# Reading a Nanobody Interface with Peflin, Mutant by Mutant

The target is Peflin: MIGMFDRDRNGTINFNEFAALWKYIQDWRNCFERFDRDRSGNIDANELNHALQTFGYNVSPAFCAVLVRKFDRSDARTMKLDDFIQCCVMIKSLTEAFRKKDTALRGTVKIHYEEFLEMVLENGIH

The starting binder is a nanobody, numbered sequentially along its chain: EVKLVESGGGLVQPGGSLRLSCAASGFGFSKFVMAWYRQTPGKQRDLVADITFFGGQWYGDSVKGRFTISRDNTKNTVYLQMNSLKPEDTAVYYCTAQRQTVATPAEIYESWGQGTQVTVSS

Folding the sequences together gives this model.
């Protein structure tokens, strides 16, 4: 997320860049808290499913359980704010890449192996 | 632009039921979370329930188990079935259409209906 903001040439973040980063993080914190309905400070798979559906991504609760396990660095089966941001941004990027190839809106695409690898490298998990 | 028209409000006795309807017109219904809010005089609007396009539902604690939100995406309509009504449910009920995206998590598009009065009294 910090990589979305340019640094000045001497490697420091000026006041305007810091204020933008701070607002971006606060916007995501407010979003996170909207879906952290039990106020645990974490988002579980069901809360993630509701959030992704709210953003327009039709994914199952079972898939969201996989996402939580992938992004959960603590083995608590939940997501913290950082994990939630990364997951949502990744899902958006992958969905956009998929939709560019699914022009008939069938929910499936035919893709060559190297093309798939490029898609993952450009949009996937770091 | 989305336009919202509520119906189904009225006067009902405690323990009674009402079904609110909200017809949505306009482009982009598939991108909206539909919600019901309520407001009593002098207080902020409270979120009662919402439902995503794909059917994910949420309810406030005071209505959980008594109210059911649903949507018919073929008719662009959302419903609120209100059972076991209490005097504290008396309020103006507003239908909303909300859109939020990952790209701009702070930018929530909102469209509001004019509201329908629900009065629960003996």
């Amino acid at each position: 997320m910090i990589g979305m903001f340019d640094r000045d040439r001497n490697g420091t973040i000026n006041f305007n860049e810091f204020a933008a980063l701070w607002k971006y993080i606060q916007d995501w914190r407010n979003c996170f808290e909207r879906f952290d309905r039990d106020r645990s400070g974490n988002i579980d798979a069901n809360e993630l499913n509701h959030a992704l559906q709210t953003f327009g991504y039709n994914v199952s609760p079972a898939f969201c359980a996989v996402l939580v396990r992938k992004f959960d660095r603590s083995d608590a089966r939940t997501m913290k704010l950082d994990d939630f941001i990364q997951c949502c941004v990744m899902i958006k990027s992958l969905t956009e890449a998929f939709r560019k190839k699914d022009t008939a809106l069938r929910g499936t695409v035919k893709i060559h192996y190297e093309e798939f690898l490029e898609m993952v490298l450009e949009n996937g998990i770091h | 632009e989305v336009k919202l028209v509520e119906s189904g409000g009225g006067l009902v006795q405690p323990g009674g039921s009402l079904r609110l309807s909200c017809a949505a017109s306009g482009f982009g219904f598939s991108k909206f979370v539909m919600a019901w809010y309520r407001q009593t005089p002098g207080k902020q609007r409270d979120l009662v329930a919402d439902i995503t396009f794909f059917g994910g539902q949420w309810y406030g604690d005071s209505v959980k188990g008594r109210f059911t939100i649903s949507r018919d995406n073929t008719k662009n309509t959302v419903y609120l079935q209100m059972n076991s009504l209490k005097p504290e449910d008396t309020a103006v009920y507003y239908c909303t259409a909300q859109r939020q995206t990952v790209a701009t998590p702070a930018e929530i598009y909102e469209s509001w209906g004019q509201g329908t009065q629900v009065t629960v009294s003996s």

Every complex here is a computed model, and every binding outcome is a prediction rather than a measurement.

## 1. T52Q and V102K

In the binder's CDR2 loop, Thr52 touches Peflin's His50 and hydrogen-bonds to its Gln53. In CDR3, Val102 nestles among Peflin's Trp28, Phe55, Cys88, Val89 and Lys92. What do T52Q and V102K do together?

Prediction: The modelled interface deteriorates sharply. No reliable binding arrangement emerges. Burying lysine's charge in a largely hydrophobic pocket is a plausible cause, though the longer glutamine may contribute.

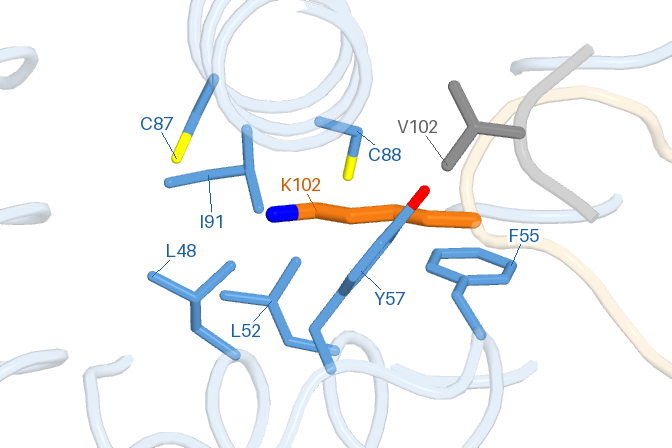
V102K overlaid on the earlier pose near Peflin's Phe55, Tyr57 and Cys88, with the old side chain gray, the new one orange and target residues blue. Each close-up shows one of several predicted models, with close polar atoms joined by dashes; the text goes by what most predictions agree on, which may be fewer bonds.

## 2. F53P

The binder's Phe53, in CDR2, makes no consistent contact with Peflin. Does F53P matter?

Prediction: The calculation strongly favors this mutant, which becomes the running best. Pro53 only grazes Peflin's Gln53, so contacts do not explain the gain. Proline restricts the backbone and may hold CDR2 in a suitable shape.

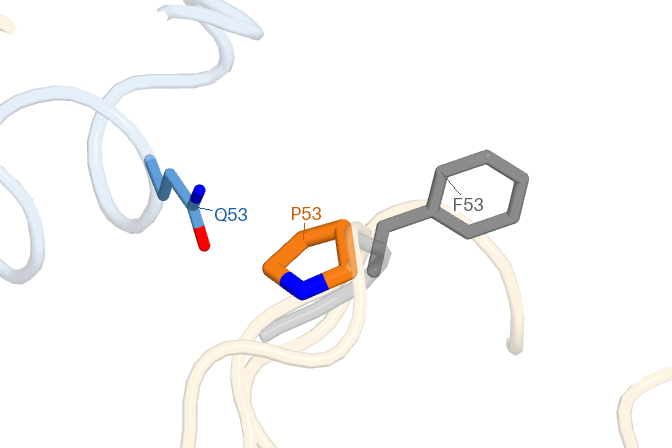
F53P beside Peflin's Gln53.

## 3. V33I and P53T

The binder's Val33, in CDR1, rests against Peflin's Thr54, while Pro53 brushes the target's Gln53. What follows from V33I and P53T?

Prediction: The pair is heavily disfavored. The binder cannot be placed with confidence. Losing proline's rigidity could be responsible, but isoleucine's extra bulk cannot be ruled out.

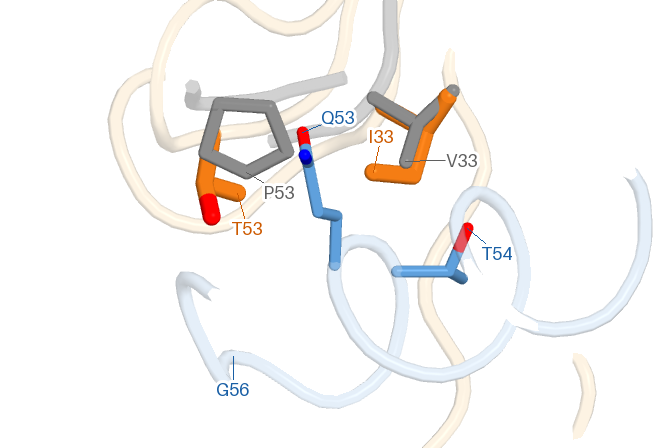
V33I and P53T with Peflin's Gln53, Thr54 and Gly56.

## 4. F54Y and A106G

The binder's Phe54 lies against Peflin's Gln53 and the loop residues Gly56, Tyr57 and Asn58. In CDR3, Ala106 touches the target's Asp27. How do F54Y and A106G fare?

Prediction: The modelled interface improves, and both mutations carry forward. Tyr54 keeps the ring's contacts and adds a hydrogen bond to the backbone of Peflin's Gly56. Gly106 hardly reaches Asp27, and the binder's Pro105 loses the target's Cys31. The added bond may outweigh the lost packing, though neither mutation is tested alone.

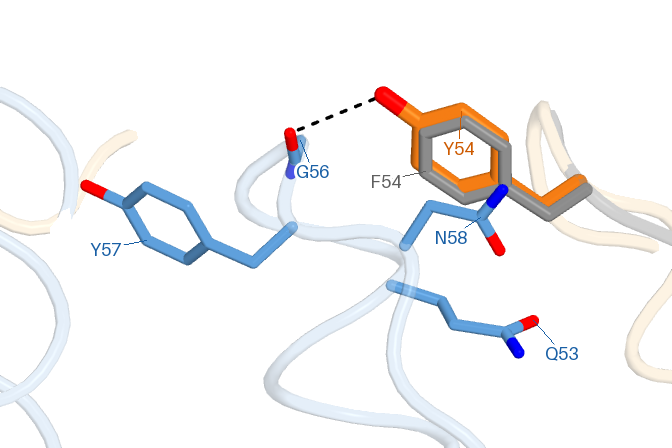
F54Y against Peflin's Gln53, Gly56, Tyr57 and Asn58.

## 5. V33L and G56S

The binder's Val33 touches Peflin's Thr54, and Gly56 in CDR2 hydrogen-bonds through its backbone to the target's Gln53. What happens with V33L and G56S?

Prediction: This pair is favored and becomes the running best. Leu33 still meets Thr54. Ser56 keeps the backbone bond and adds packing and a hydrogen bond with Peflin's His50, while the binder's Ile108 eases off the target's Arg34. A small hydroxyl probably suits the polar histidine, although leucine may share the credit.

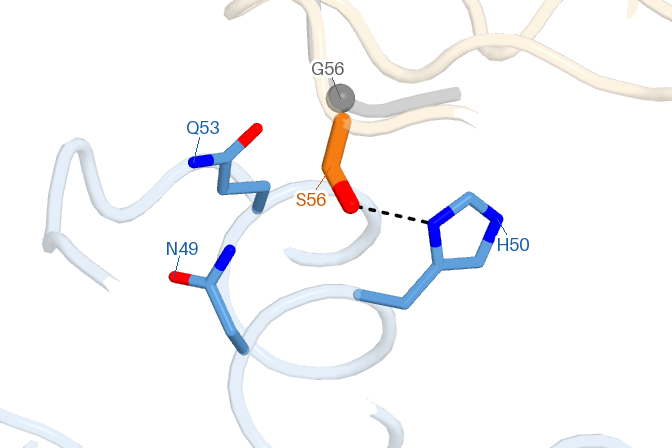
G56S near Peflin's Asn49, His50 and Gln53.

## 6. Q100M

Gln100, in CDR3, hydrogen-bonds to Peflin's Arg34 and leans on its Phe55. How does the less polar Q100M compare?

Prediction: The calculation is essentially indifferent, so Gln100 stays. Methionine gives up the hydrogen bond but touches Peflin's Phe35 as well as Phe55, and the binder's Pro105 picks up the target's Asp27. Extra packing seems to offset the lost polar contact.

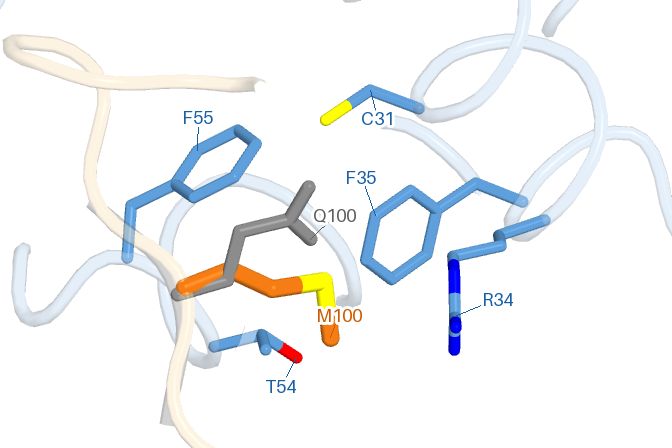
Q100M among Peflin's Arg34, Phe35 and Phe55.

## 7. V102E

In the running best, Val102 contacts Peflin's Tyr57 along with Trp28, Phe55, Cys88, Val89 and Lys92. What does V102E do here?

Prediction: The modelled interface deteriorates. Glu102 keeps Tyr57 and gains a backbone hydrogen bond with Peflin's Phe55 and a salt bridge with its Arg99. However, it loses the other pocket contacts and approaches the target's negatively charged Glu96. The new bonds apparently cannot repay those costs.

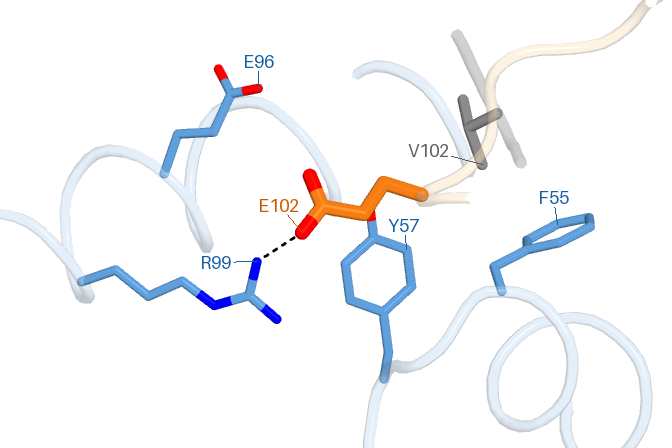
V102E near Peflin's Phe55, Tyr57, Glu96 and Arg99, with the old binder overlaid on the new pose.

## 8. Q57Y and P105N

Gln57 in CDR2 skims Peflin's His50, and Pro105 in CDR3 sits against the target's Trp28. Where do Q57Y and P105N lead?

Prediction: The calculation strongly disfavors them. Tyr57 remains marginal to the interface, Asn105 touches Peflin's Tyr24 and Trp28, and the binder's Val102 loses the target's Tyr57. These modest shifts hardly explain the drop; CDR3 may depend on proline's stiffness.

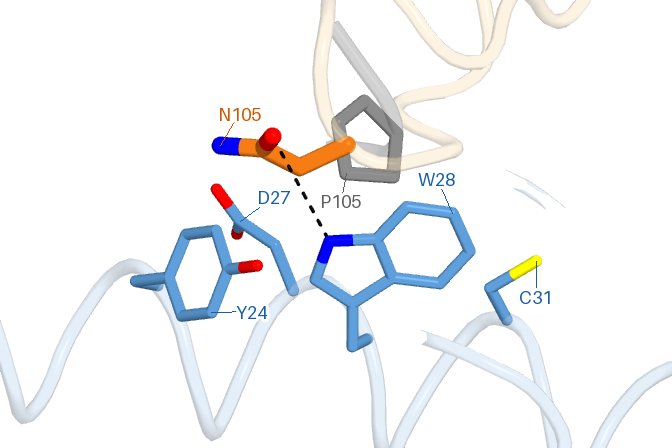
P105N beside Peflin's Tyr24, Asp27 and Trp28.

## 9. G106L and I108V

Two CDR3 residues, Gly106 and Ile108, lightly brush Peflin's Asp27 and Arg34, respectively. What is the effect of G106L with I108V?

Prediction: This mutant is disfavored. Leu106 reaches Peflin's Asp27 and Trp28, and Gln100 gains the target's Cys31, but Val108 has no stable partner. The binder's Pro105 loses Trp28, and Val102 loses Peflin's Tyr57 and Val89. Leucine may be nudging the loop out of its seat.

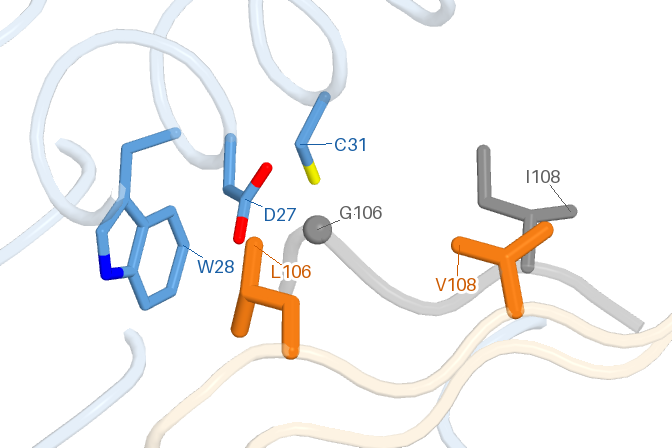
G106L and I108V with Peflin's Asp27, Trp28 and Cys31, the old binder overlaid on the new pose.

## 10. D50K and S56K

The binder's Asp50 forms a salt bridge with Peflin's Arg37 and a hydrogen bond with its His50. Ser56 bonds to the target's His50 and Gln53. How does CDR2 respond to D50K and S56K?

Prediction: The modelled interface deteriorates severely. The calculation finds no dependable placement. Two lysines near Arg37 would probably replace attraction with repulsion, though their separate effects are unknown.

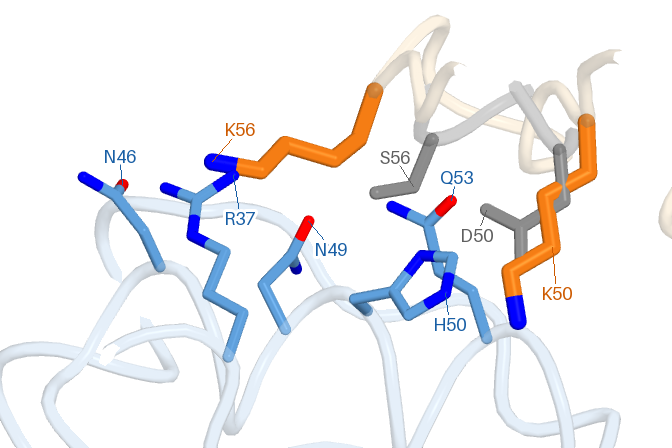
D50K and S56K with Peflin's Arg37, His50 and Gln53.

## 11. D50E and Y54T

The binder's Asp50 pairs with Peflin's Arg37 and His50, while Tyr54 covers the target's Gln53, Gly56, Tyr57 and Asn58. What about D50E with Y54T?

Prediction: The combination is disfavored by a wide margin. Glu50 keeps both partners, but Thr54 reaches only Peflin's Gln53 and Asn58. The binder's Ser56 loses its contacts, although Pro105 and Ile108 gain some packing. Removing the ring likely hurts, and the longer glutamate may also disturb CDR2.

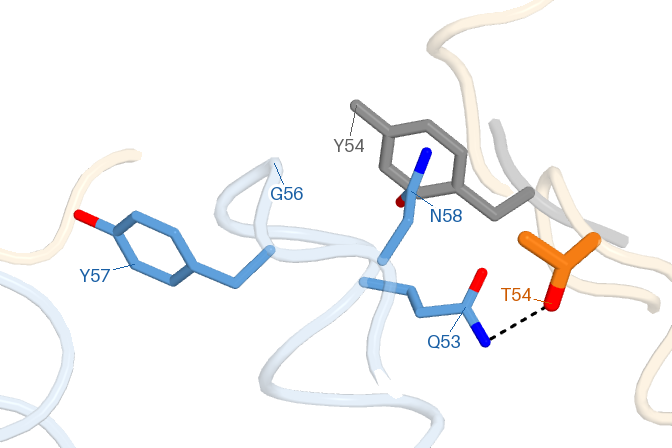
Y54T beside Peflin's Gln53, Gly56, Tyr57 and Asn58.

## 12. S56P and Q100Y

The binder's Ser56 hydrogen-bonds to Peflin's His50 and Gln53, and Gln100 engages the target's Arg34 and Phe55. What comes of S56P and Q100Y?

Prediction: A large deterioration follows in the modelled interface. Pro56 touches Gln53 but makes neither hydrogen bond. Tyr100 keeps glutamine's partners and adds Peflin's Thr54, while Val102 loses the target's Tyr57. Proline's lack of a hydroxyl and a backbone NH could be to blame, as could tyrosine's bulk.

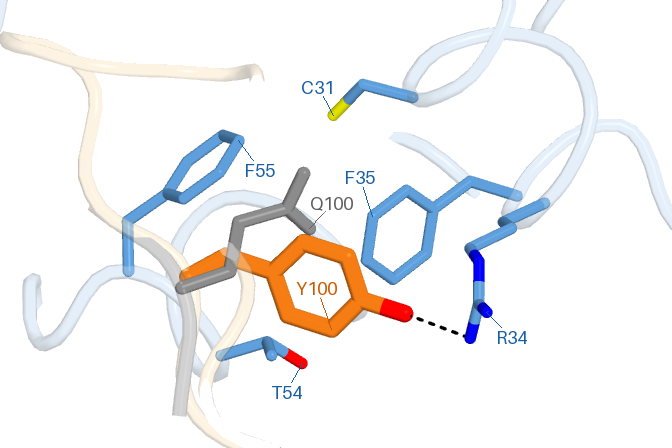
Q100Y among Peflin's Arg34, Thr54 and Phe55.

## 13. L33D and P105G

The binder's Leu33 and Pro105 rest on Peflin's Thr54 and Trp28, respectively. How are L33D and P105G received?

Prediction: They are strongly disfavored. No trustworthy complex results. Aspartate may bury an unpaired charge, while glycine may loosen CDR3 and uncover the tryptophan.

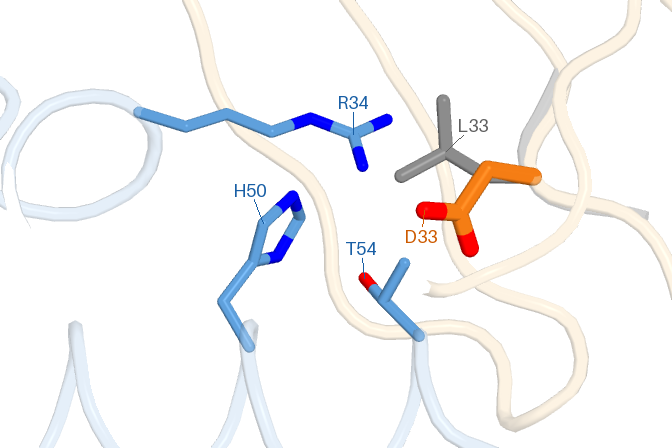
L33D overlaid on the earlier pose near Peflin's Arg34, His50 and Thr54.

## 14. V102Y

The binder's Val102 occupies the pocket lined by Peflin's Trp28, Phe55, Tyr57, Cys88, Val89 and Lys92. What does an aromatic ring, V102Y, do there?

Prediction: The modelled interface deteriorates greatly. Tyr102 retains only Phe55, Tyr57 and Lys92 on the target. The ring is probably too large to sit where valine does.

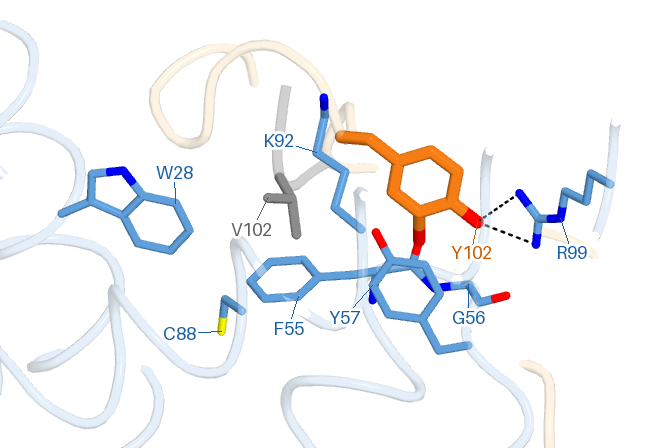
V102Y with Peflin's Trp28, Phe55, Tyr57, Cys88 and Lys92.

## 15. T101L

Thr101, in CDR3, makes only glancing contact with Peflin's Phe55. Does T101L make a difference?

Prediction: The modelled interface holds about level, and Thr101 stays. Leucine likewise just skirts Phe55, while the binder's Pro105 gains the target's Asp27. This side chain appears to contribute little.

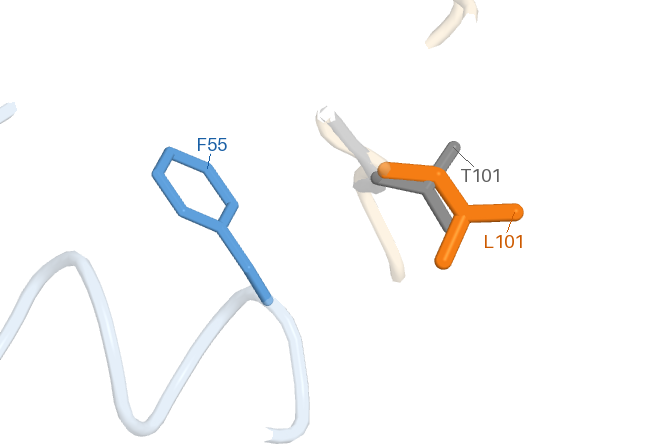
T101L beside Peflin's Phe55.

## 16. Y54H and Q100Y

The binder's Tyr54 spans Peflin's Gln53 and its Gly56 to Asn58 loop, while Gln100 meets the target's Arg34 and Phe55. How do Y54H and Q100Y perform?

Prediction: The calculation heavily disfavors this mutant. His54 hydrogen-bonds to Peflin's Gln53 and Asn58 but loses Gly56 and Tyr57, and the binder's Ser56 loses packing against the target's His50. Tyr100 again contacts Peflin's Arg34, Thr54 and Phe55. The smaller ring at 54 may cover too little, but Q100Y appears in two strongly disfavored pairs and remains suspect.

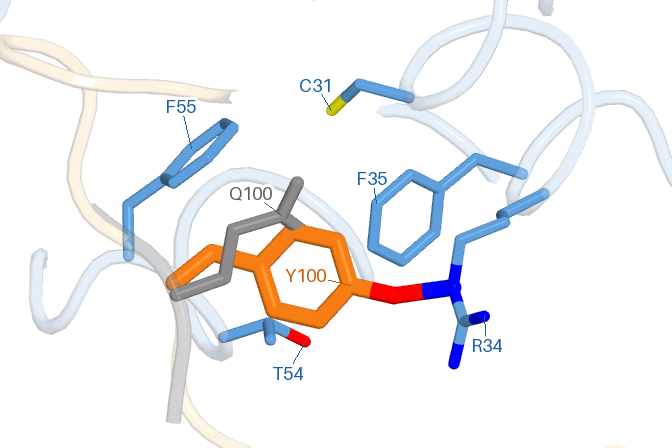
Q100Y near Peflin's Arg34, Phe35, Thr54 and Phe55.

## What Peflin wants from a binder

The overall best is mutant 5, which carries V33L, F53P, F54Y, G56S and A106G. The calculation strongly favors it over the start and models its interface with confidence.

Its sequence is: EVKLVESGGGLVQPGGSLRLSCAASGFGFSKFLMAWYRQTPGKQRDLVADITPYGSQWYGDSVKGRFTISRDNTKNTVYLQMNSLKPEDTAVYYCTAQRQTVATPGEIYESWGQGTQVTVSS

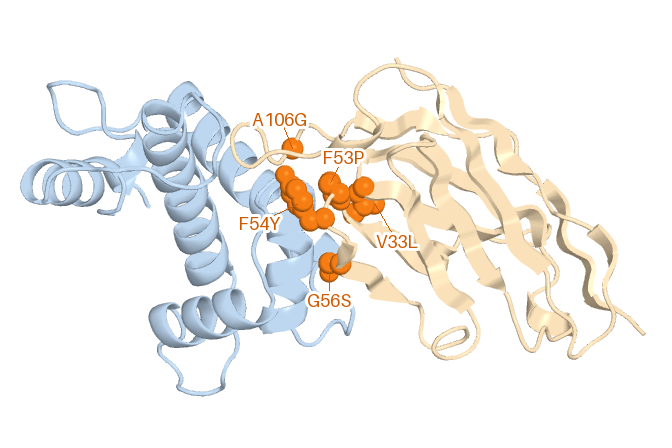
The final complex, with Peflin pale blue, the binder pale orange and side chains that differ from the start as orange spheres.

In CDR3, the predictions favor a compact hydrophobic residue at 102, where valine fits the pocket around Peflin's Trp28, Phe55 and Cys88. The favored design also keeps Pro105 against that tryptophan, with Gln98 and Gln100 hydrogen-bonded to the target's Arg34. Methionine at binder position 100 and leucine at 101 are tolerated.

In CDR2, proline at 53 is the clearest single gain, probably through loop shape. Around it, the predictions favor tyrosine at 54 over Peflin's loop, and small hydroxyl side chains at 52 and 56 facing the target's His50 and Gln53. The binder's acidic Asp50 and aromatic Trp58 meet Peflin's Arg37, while the nonpolar Leu33 in CDR1 covers the target's Thr54.

The predictions argue most directly against charge or a large ring at binder position 102. With less certainty, because these mutations come in pairs, they also discourage lysines at 50 and 56, an acid at 33, smaller side chains at 54, proline at 56, tyrosine at 100, and replacing Pro53 or Pro105.